# Substitutions in a minibinder against ribosomal protein bL17

The surface covered by this binder was largely helical, with alanines and leucines in the middle, arginines around them, a strand along one side and a tyrosine-bearing loop on another. It belonged to the large ribosomal subunit protein bL17 of Synechococcus sp.

Target sequence: MRHRRRTPHLNKPADQRKALMRALTTALLREGRITTTKARAKAIRATTEKMITLAKDGSLAARRQALAYIYDKELVRSLFEQAPERYRDRPGGYTRILRTVRRRGDGAEMAVIELV

Starting minibinder, 94 residues: DEEDEEDEEDEEDFTPEERAELRIARKLRREFRKRGFSAKEAKKVIIAGLRKFKAEYPDIDPEEIRAAINFGEDMLALAYQEDPEVLEEIRRAA

Predicted starting complex, target first:
Amino acid sequence: MRHRRRTPHLNKPADQRKALMRALTTALLREGRITTTKARAKAIRATTEKMITLAKDGSLAARRQALAYIYDKELVRSLFEQAPERYRDRPGGYTRILRTVRRRGDGAEMAVIELV
Amino acid sequence: DEEDEEDEEDEEDFTPEERAELRIARKLRREFRKRGFSAKEAKKVIIAGLRKFKAEYPDIDPEEIRAAINFGEDMLALAYQEDPEVLEEIRRAA
């Protein structure tokens, strides 16, 4: 069993395998909408809504949990400032997925996912 | 100022697709330069990371590549603050 100088955020095997989903979740929260495959849009919906739920909670523990997933500290601060007001009257369903044209080349089903 | 970083060495080291990705990654390349990486080292590290994404996700597309590059910027900023030795691991992995 190997070990040694791993950063708490970068070198964990699970983090590397899931890095694209974290990158897409971060991009969605940052930009408000992204285009990706339908399968990936469904996968990042759960994590994105989890981040918004944490931001509505607003506790220090919630903030630390969000920072463990989303490395952009400015984005997390903004999300925690805006989400309680933006989503005050919405108990869930903070994202919307819209099917788009299939991708050229491989014909993949594509979707736009956006924040409500 | 983009032409100073896209010289003929890039044609020898990188595919046309990778050169296009390096153009997208100009901000990330500058962030590595700020942290002591040479222009060549920064390009190699970024491309090595993108090759890992493509191996894991062969169907990755340009918008997803851009998201991955932006995430790398975020990771670099965080890792530098918490563990400076991570920069050395990144350099060695390239």

All structures and changes in binding described here were computed, and none was measured in the lab. Each trial altered the running best, which at first was the starting design.

## 1. Methionine in place of both Asp59 and Ala67

With methionine in place of both Asp59 and Ala67, the binder's affinity was estimated to be far lower than that of the running best. Asp59 had formed salt bridges with target Arg40 and Arg103, while Ala67 had only grazed target Ala23, Leu24 and Ala27. The variant could not be placed reliably. Losing the salt bridges may have hurt, but neither substitution was tested alone.

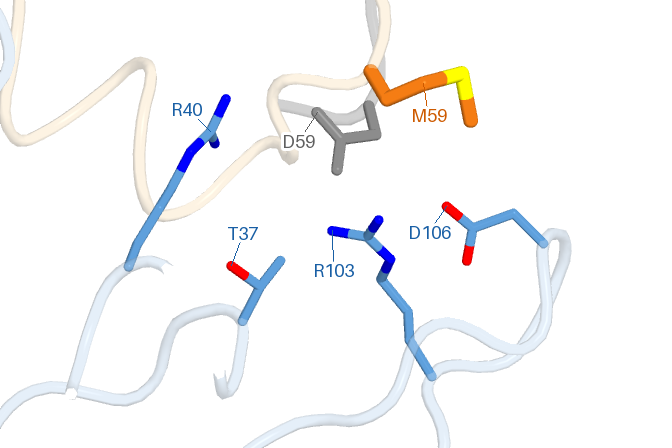
Methionine (orange) in place of binder Asp59 (gray), with target Thr37, Arg40, Arg103 and Asp106 in blue. Only one of the repeated predictions is pictured each time, with dashes for its possible hydrogen bonds; the text counts only contacts that most of the models share.

## 2. Asparagine in place of Phe71, valine in place of Gln81

The variant with asparagine in place of Phe71 and valine in place of Gln81 seemed, in the prediction, to bind far less strongly. Binder Phe71 had rested against target Arg22, Ala23 and Tyr71, whereas Gln81 had scarcely reached target Lys73. No dependable complex emerged. A small polar amide probably replaced the ring poorly, though the valine may have contributed.

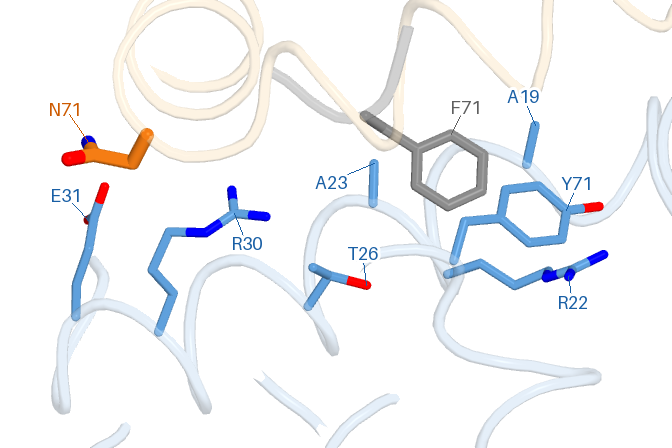
Asparagine in place of Phe71, overlaid on the earlier pose near target Arg22, Ala23 and Tyr71.

## 3. Histidine in place of Glu63, proline in place of Glu64

With histidine in place of Glu63 and proline in place of Glu64, the binder was predicted to hold the target far less firmly. Glu63 had lain against target Thr35. Glu64 had touched target Leu24, hydrogen-bonded to Thr36 and paired with Arg40. The variant's position was uncertain. Proline removed that carboxylate and may have distorted the binder's third helix, but its effect could not be separated from the histidine's.

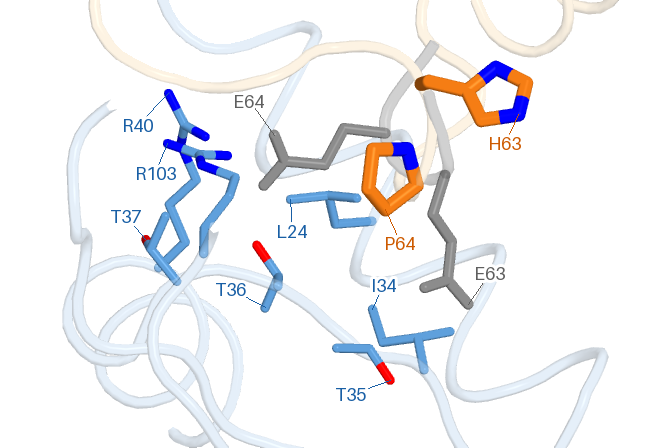
Histidine and proline in place of Glu63 and Glu64, overlaid on the earlier pose near target Thr35, Thr36 and Arg40.

## 4. Phenylalanine in place of Glu64

Phenylalanine in place of Glu64 was predicted to be severely detrimental to binding, and gave no trustworthy complex. The ring could supply neither the hydrogen bond to target Thr36 nor the salt bridge to Arg40. Since phenylalanine fits a helix much better than proline, this suggested that the site needed the carboxylate itself, or lacked room for a ring.

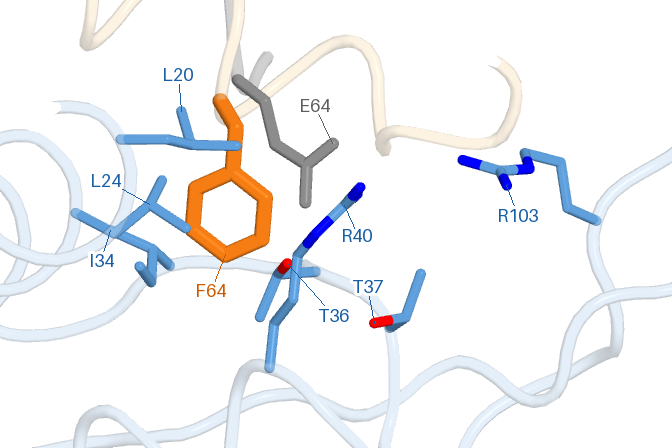
Phenylalanine in place of Glu64, overlaid on the earlier pose near target Leu24, Thr36 and Arg40.

## 5. Leucine in place of Asp74

For the variant with leucine in place of Asp74, computed affinity declined steeply. Asp74 had paired with target Arg30 while lying against target Tyr71 and the like-charged Asp72. No reliable arrangement was found for the variant, but the salt bridge was presumably worth more than any relief from repulsion.

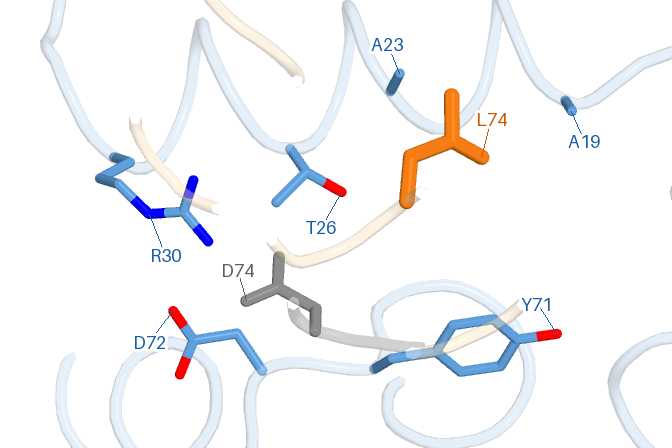
Leucine in place of Asp74, overlaid on the earlier pose near target Arg30, Tyr71 and Asp72.

## 6. Arginine in place of Ala67

The binder bearing arginine in place of Ala67 was expected to engage the target far less tightly, so the starting design remained the running best. The alanine had faced target Ala23, Leu24 and Ala27, all nonpolar. The variant had no well-defined placement, plausibly because burying a charge against that patch was costly.

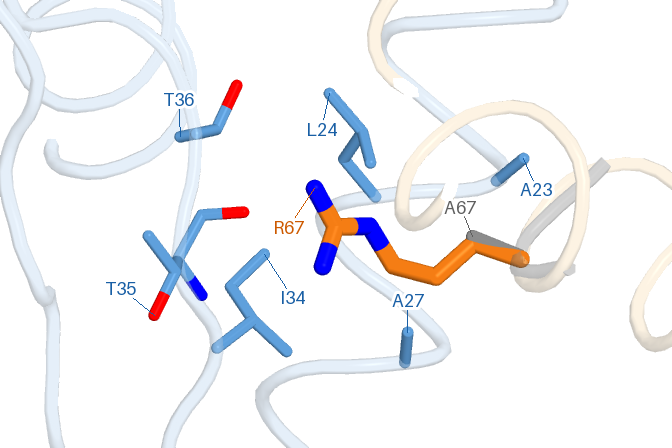
Arginine in place of Ala67, overlaid on the earlier pose near target Ala23, Leu24 and Ala27.

## 7. Leucine in place of Phe71

With leucine in place of Phe71, affinity was estimated to be higher, and this variant became the running best. Leucine met the same target residues as the ring: Arg22, Ala23 and Tyr71. Elsewhere, binder Glu56 settled against target Arg17, and binder Asp59 against target Arg103. The binder may have seated itself a little differently, since the local contacts did not explain the gain.

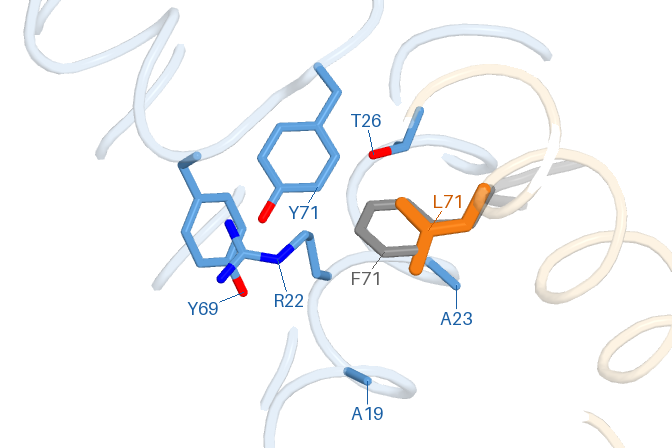
Leucine in place of Phe71, beside target Arg22, Ala23 and Tyr71.

## 8. Arginine in place of Leu78

As modelled, the variant with arginine in place of Leu78 seemed to bind more strongly, and it was carried forward. Leucine had simply leaned on target Tyr71. Arginine kept that contact, reached target Lys73 and hydrogen-bonded to the target backbone at Leu67, Ile70 and Tyr71. A guanidinium group can donate to several carbonyls at once, which probably outweighed the nearby positive charge of the lysine.

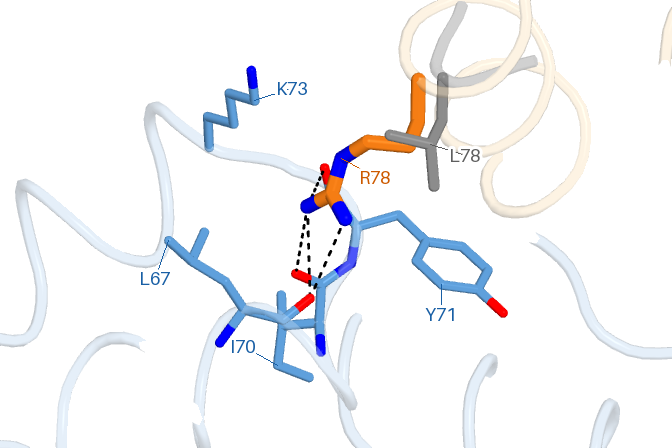
Arginine in place of Leu78, beside target Leu67, Ile70, Tyr71 and Lys73.

## 9. Aspartate in place of Met75

With aspartate in place of Met75, the modelled binder held the target less firmly. In the running best, methionine had touched target Pro8, Leu10 and Tyr71. Aspartate kept only the tyrosine and gained a salt bridge to target Arg22. Binder Leu71 also lost target Tyr71, and binder Arg78 lost its bonds to the target backbone at Ile70 and Tyr71. The new ion pair apparently could not repay the lost packing and hydrogen bonds.

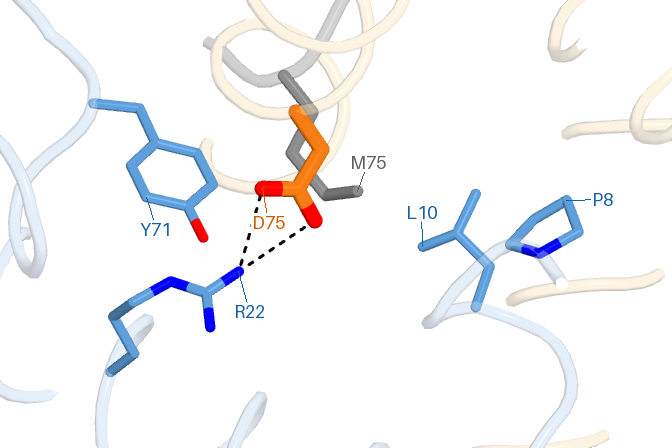
Aspartate in place of Met75, beside target Pro8, Leu10, Arg22 and Tyr71.

## 10. Tyrosine in place of Ala67

Tyrosine in place of Ala67 was predicted to be neutral for binding and was not kept. Where alanine had met target Ala23, the ring also covered Leu24, Ala27 and Ile34. Binder Arg66 gained a salt bridge to target Glu31, but binder Glu63 lost its hold on target Ile34 and Thr35, so the changes may have cancelled. Tolerance of a ring suggested that arginine's problem here had been charge more than size.

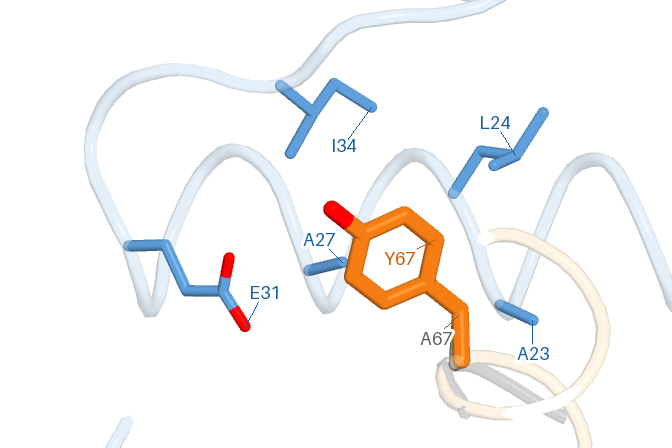
Tyrosine in place of Ala67, beside target Ala23, Leu24, Ala27 and Ile34.

## 11. Alanine in place of Asn70

For the variant with alanine in place of Asn70, predicted affinity held steady, and the running best stayed unchanged. Both side chains only brushed target Arg30, so the amide probably contributed little. Binder Arg78 drew away from target Lys73, giving up a contact and a like-charge approach together.

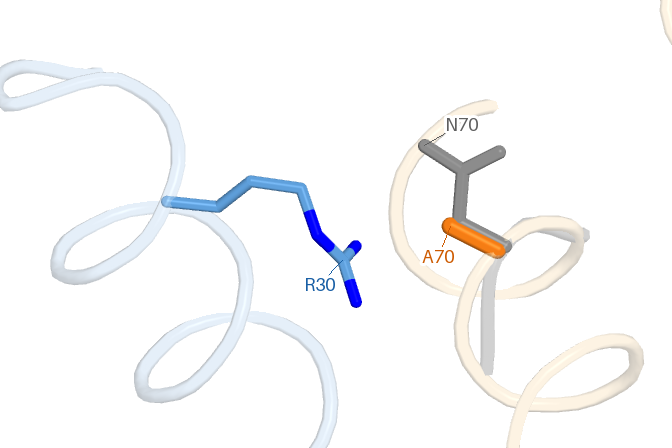
Alanine in place of Asn70, beside target Arg30.

## 12. Threonine in place of Asp61, phenylalanine in place of Leu71

The binder bearing threonine in place of Asp61 and phenylalanine in place of Leu71 was computed to engage the target more tightly, and both were carried forward. Threonine gave up a salt bridge to target Arg103 and only skimmed target Met110. The restored ring, like leucine, touched target Ala19, Arg22, Ala23 and Tyr71. Binder Tyr57, Ile60 and Glu64 gained contacts with target Met21, Leu20 and Thr36, respectively, while binder Ala67 eased off target Ala23. The binder's loop may have settled better, but neither substitution could be credited alone.

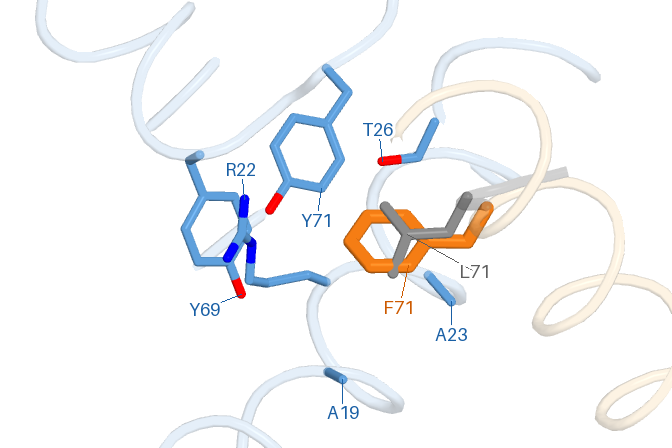
Phenylalanine in place of Leu71, beside target Ala19, Arg22, Ala23 and Tyr71.

## 13. Leucine in place of Ala67

With leucine in place of Ala67, affinity was estimated to be close to that of the running best, which was retained. Alanine had hardly reached the target, whereas leucine nestled against target Leu24, Ala27 and Ile34. However, binder Phe71, Val86 and Ile90 lost target Ala19, Pro8 and Leu10, respectively. As with tyrosine, filling this space seemed to cost contacts elsewhere.

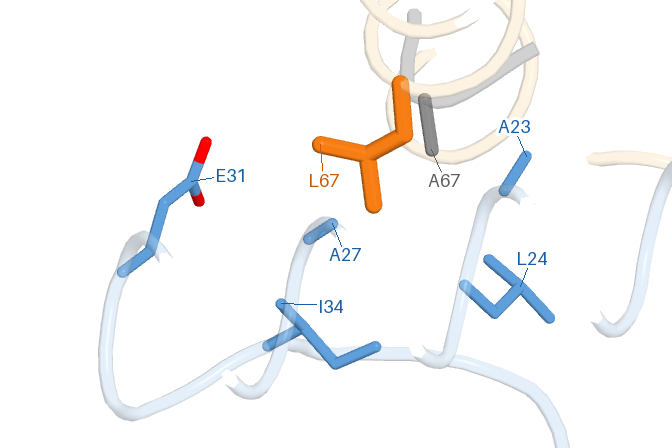
Leucine in place of Ala67, beside target Leu24, Ala27 and Ile34.

## 14. Phenylalanine in place of Tyr57

The variant with phenylalanine in place of Tyr57 seemed, by prediction, to bind about as strongly, and was not adopted. Tyrosine had hydrogen-bonded to the backbone of target Arg17 and touched Leu20 and Met21. Phenylalanine lay against target Gln16, Arg17 and Leu20. Binder Phe53 gained a contact with target Gln16, while binder Lys52, Glu56 and Ile60 lost packing. The hydroxyl therefore appeared dispensable.

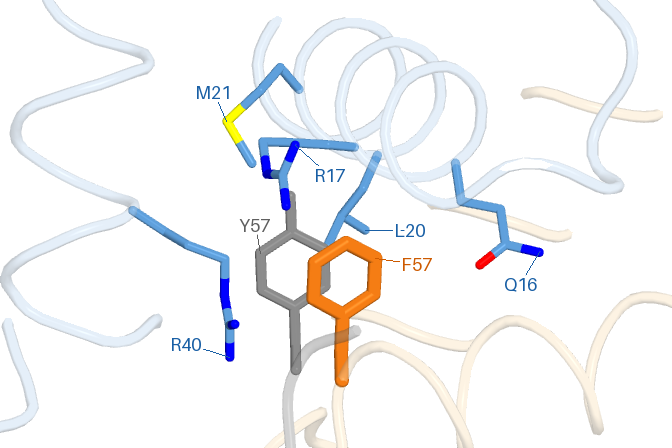
Phenylalanine in place of Tyr57, beside target Gln16, Arg17, Leu20 and Met21.

## 15. Tryptophan in place of Phe53

Tryptophan in place of Phe53 was predicted to be detrimental to binding. Both rings sat against target Ala19 and Leu20, so the contacts left the decline unexplained. The larger indole may simply have fitted less comfortably.

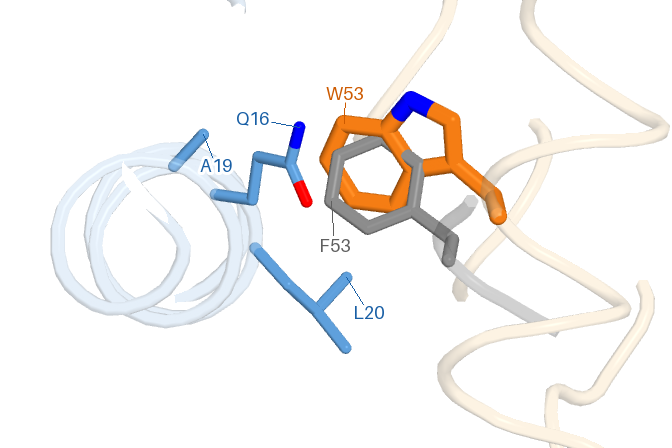
Tryptophan in place of Phe53, beside target Gln16, Ala19 and Leu20.

## 16. Leucine in place of both Phe71 and Ile90

For the variant with leucine in place of both Phe71 and Ile90, computed affinity held steady, and neither was kept. Binder Leu71 retained the ring's partners, but Leu90 lost isoleucine's contact with target Leu10. Binder Ala67 regained target Ala23, binder Tyr57 lost target Arg17 and Met21, and binder Glu64 lost its packing against target Thr36. Leucine's earlier advantage at position 71 may have depended on its surroundings or been masked by the second substitution.

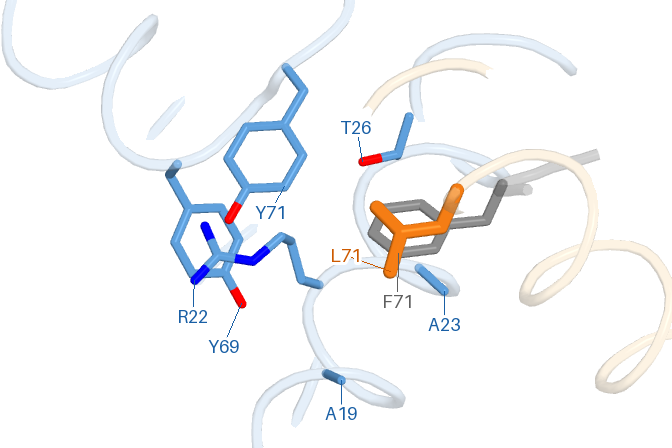
Leucine in place of Phe71, beside target Ala19, Arg22, Ala23 and Tyr71.

## The final design and what the target wants

The overall best was the design from trial 12, predicted to bind far better than the start. Its only net changes were threonine in place of Asp61 and arginine in place of Leu78.

Final sequence: DEEDEEDEEDEEDFTPEERAELRIARKLRREFRKRGFSAKEAKKVIIAGLRKFKAEYPDITPEEIRAAINFGEDMLARAYQEDPEVLEEIRRAA

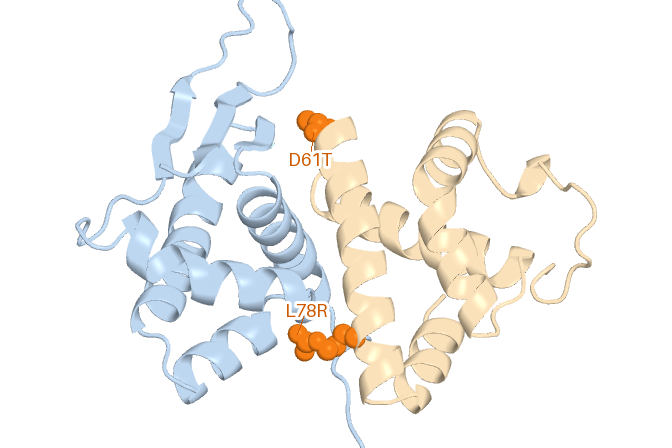
The final complex, with the target pale blue, the binder pale orange and the side chains that differ from the start as orange spheres.

The predictions favored a nonpolar core: binder Phe53, Ile60 and tyrosine or phenylalanine at 57 around target Leu20, phenylalanine or leucine at 71 over target Ala23, and Met75 against target Tyr71. Around that core, they favored acids at binder positions 64 and 74, facing target Arg40 and Arg30, and possibly at 59. Arginine was preferred at binder position 78, where it could reach the target backbone. The salt bridge at position 61 appeared expendable.

They argued against replacing binder Glu64 or Asp74 with nonpolar residues, and against arginine at 67, aspartate at 75 or tryptophan at 53. Leucine and tyrosine were tolerated at binder position 67, but their extra local contacts brought no predicted gain over alanine.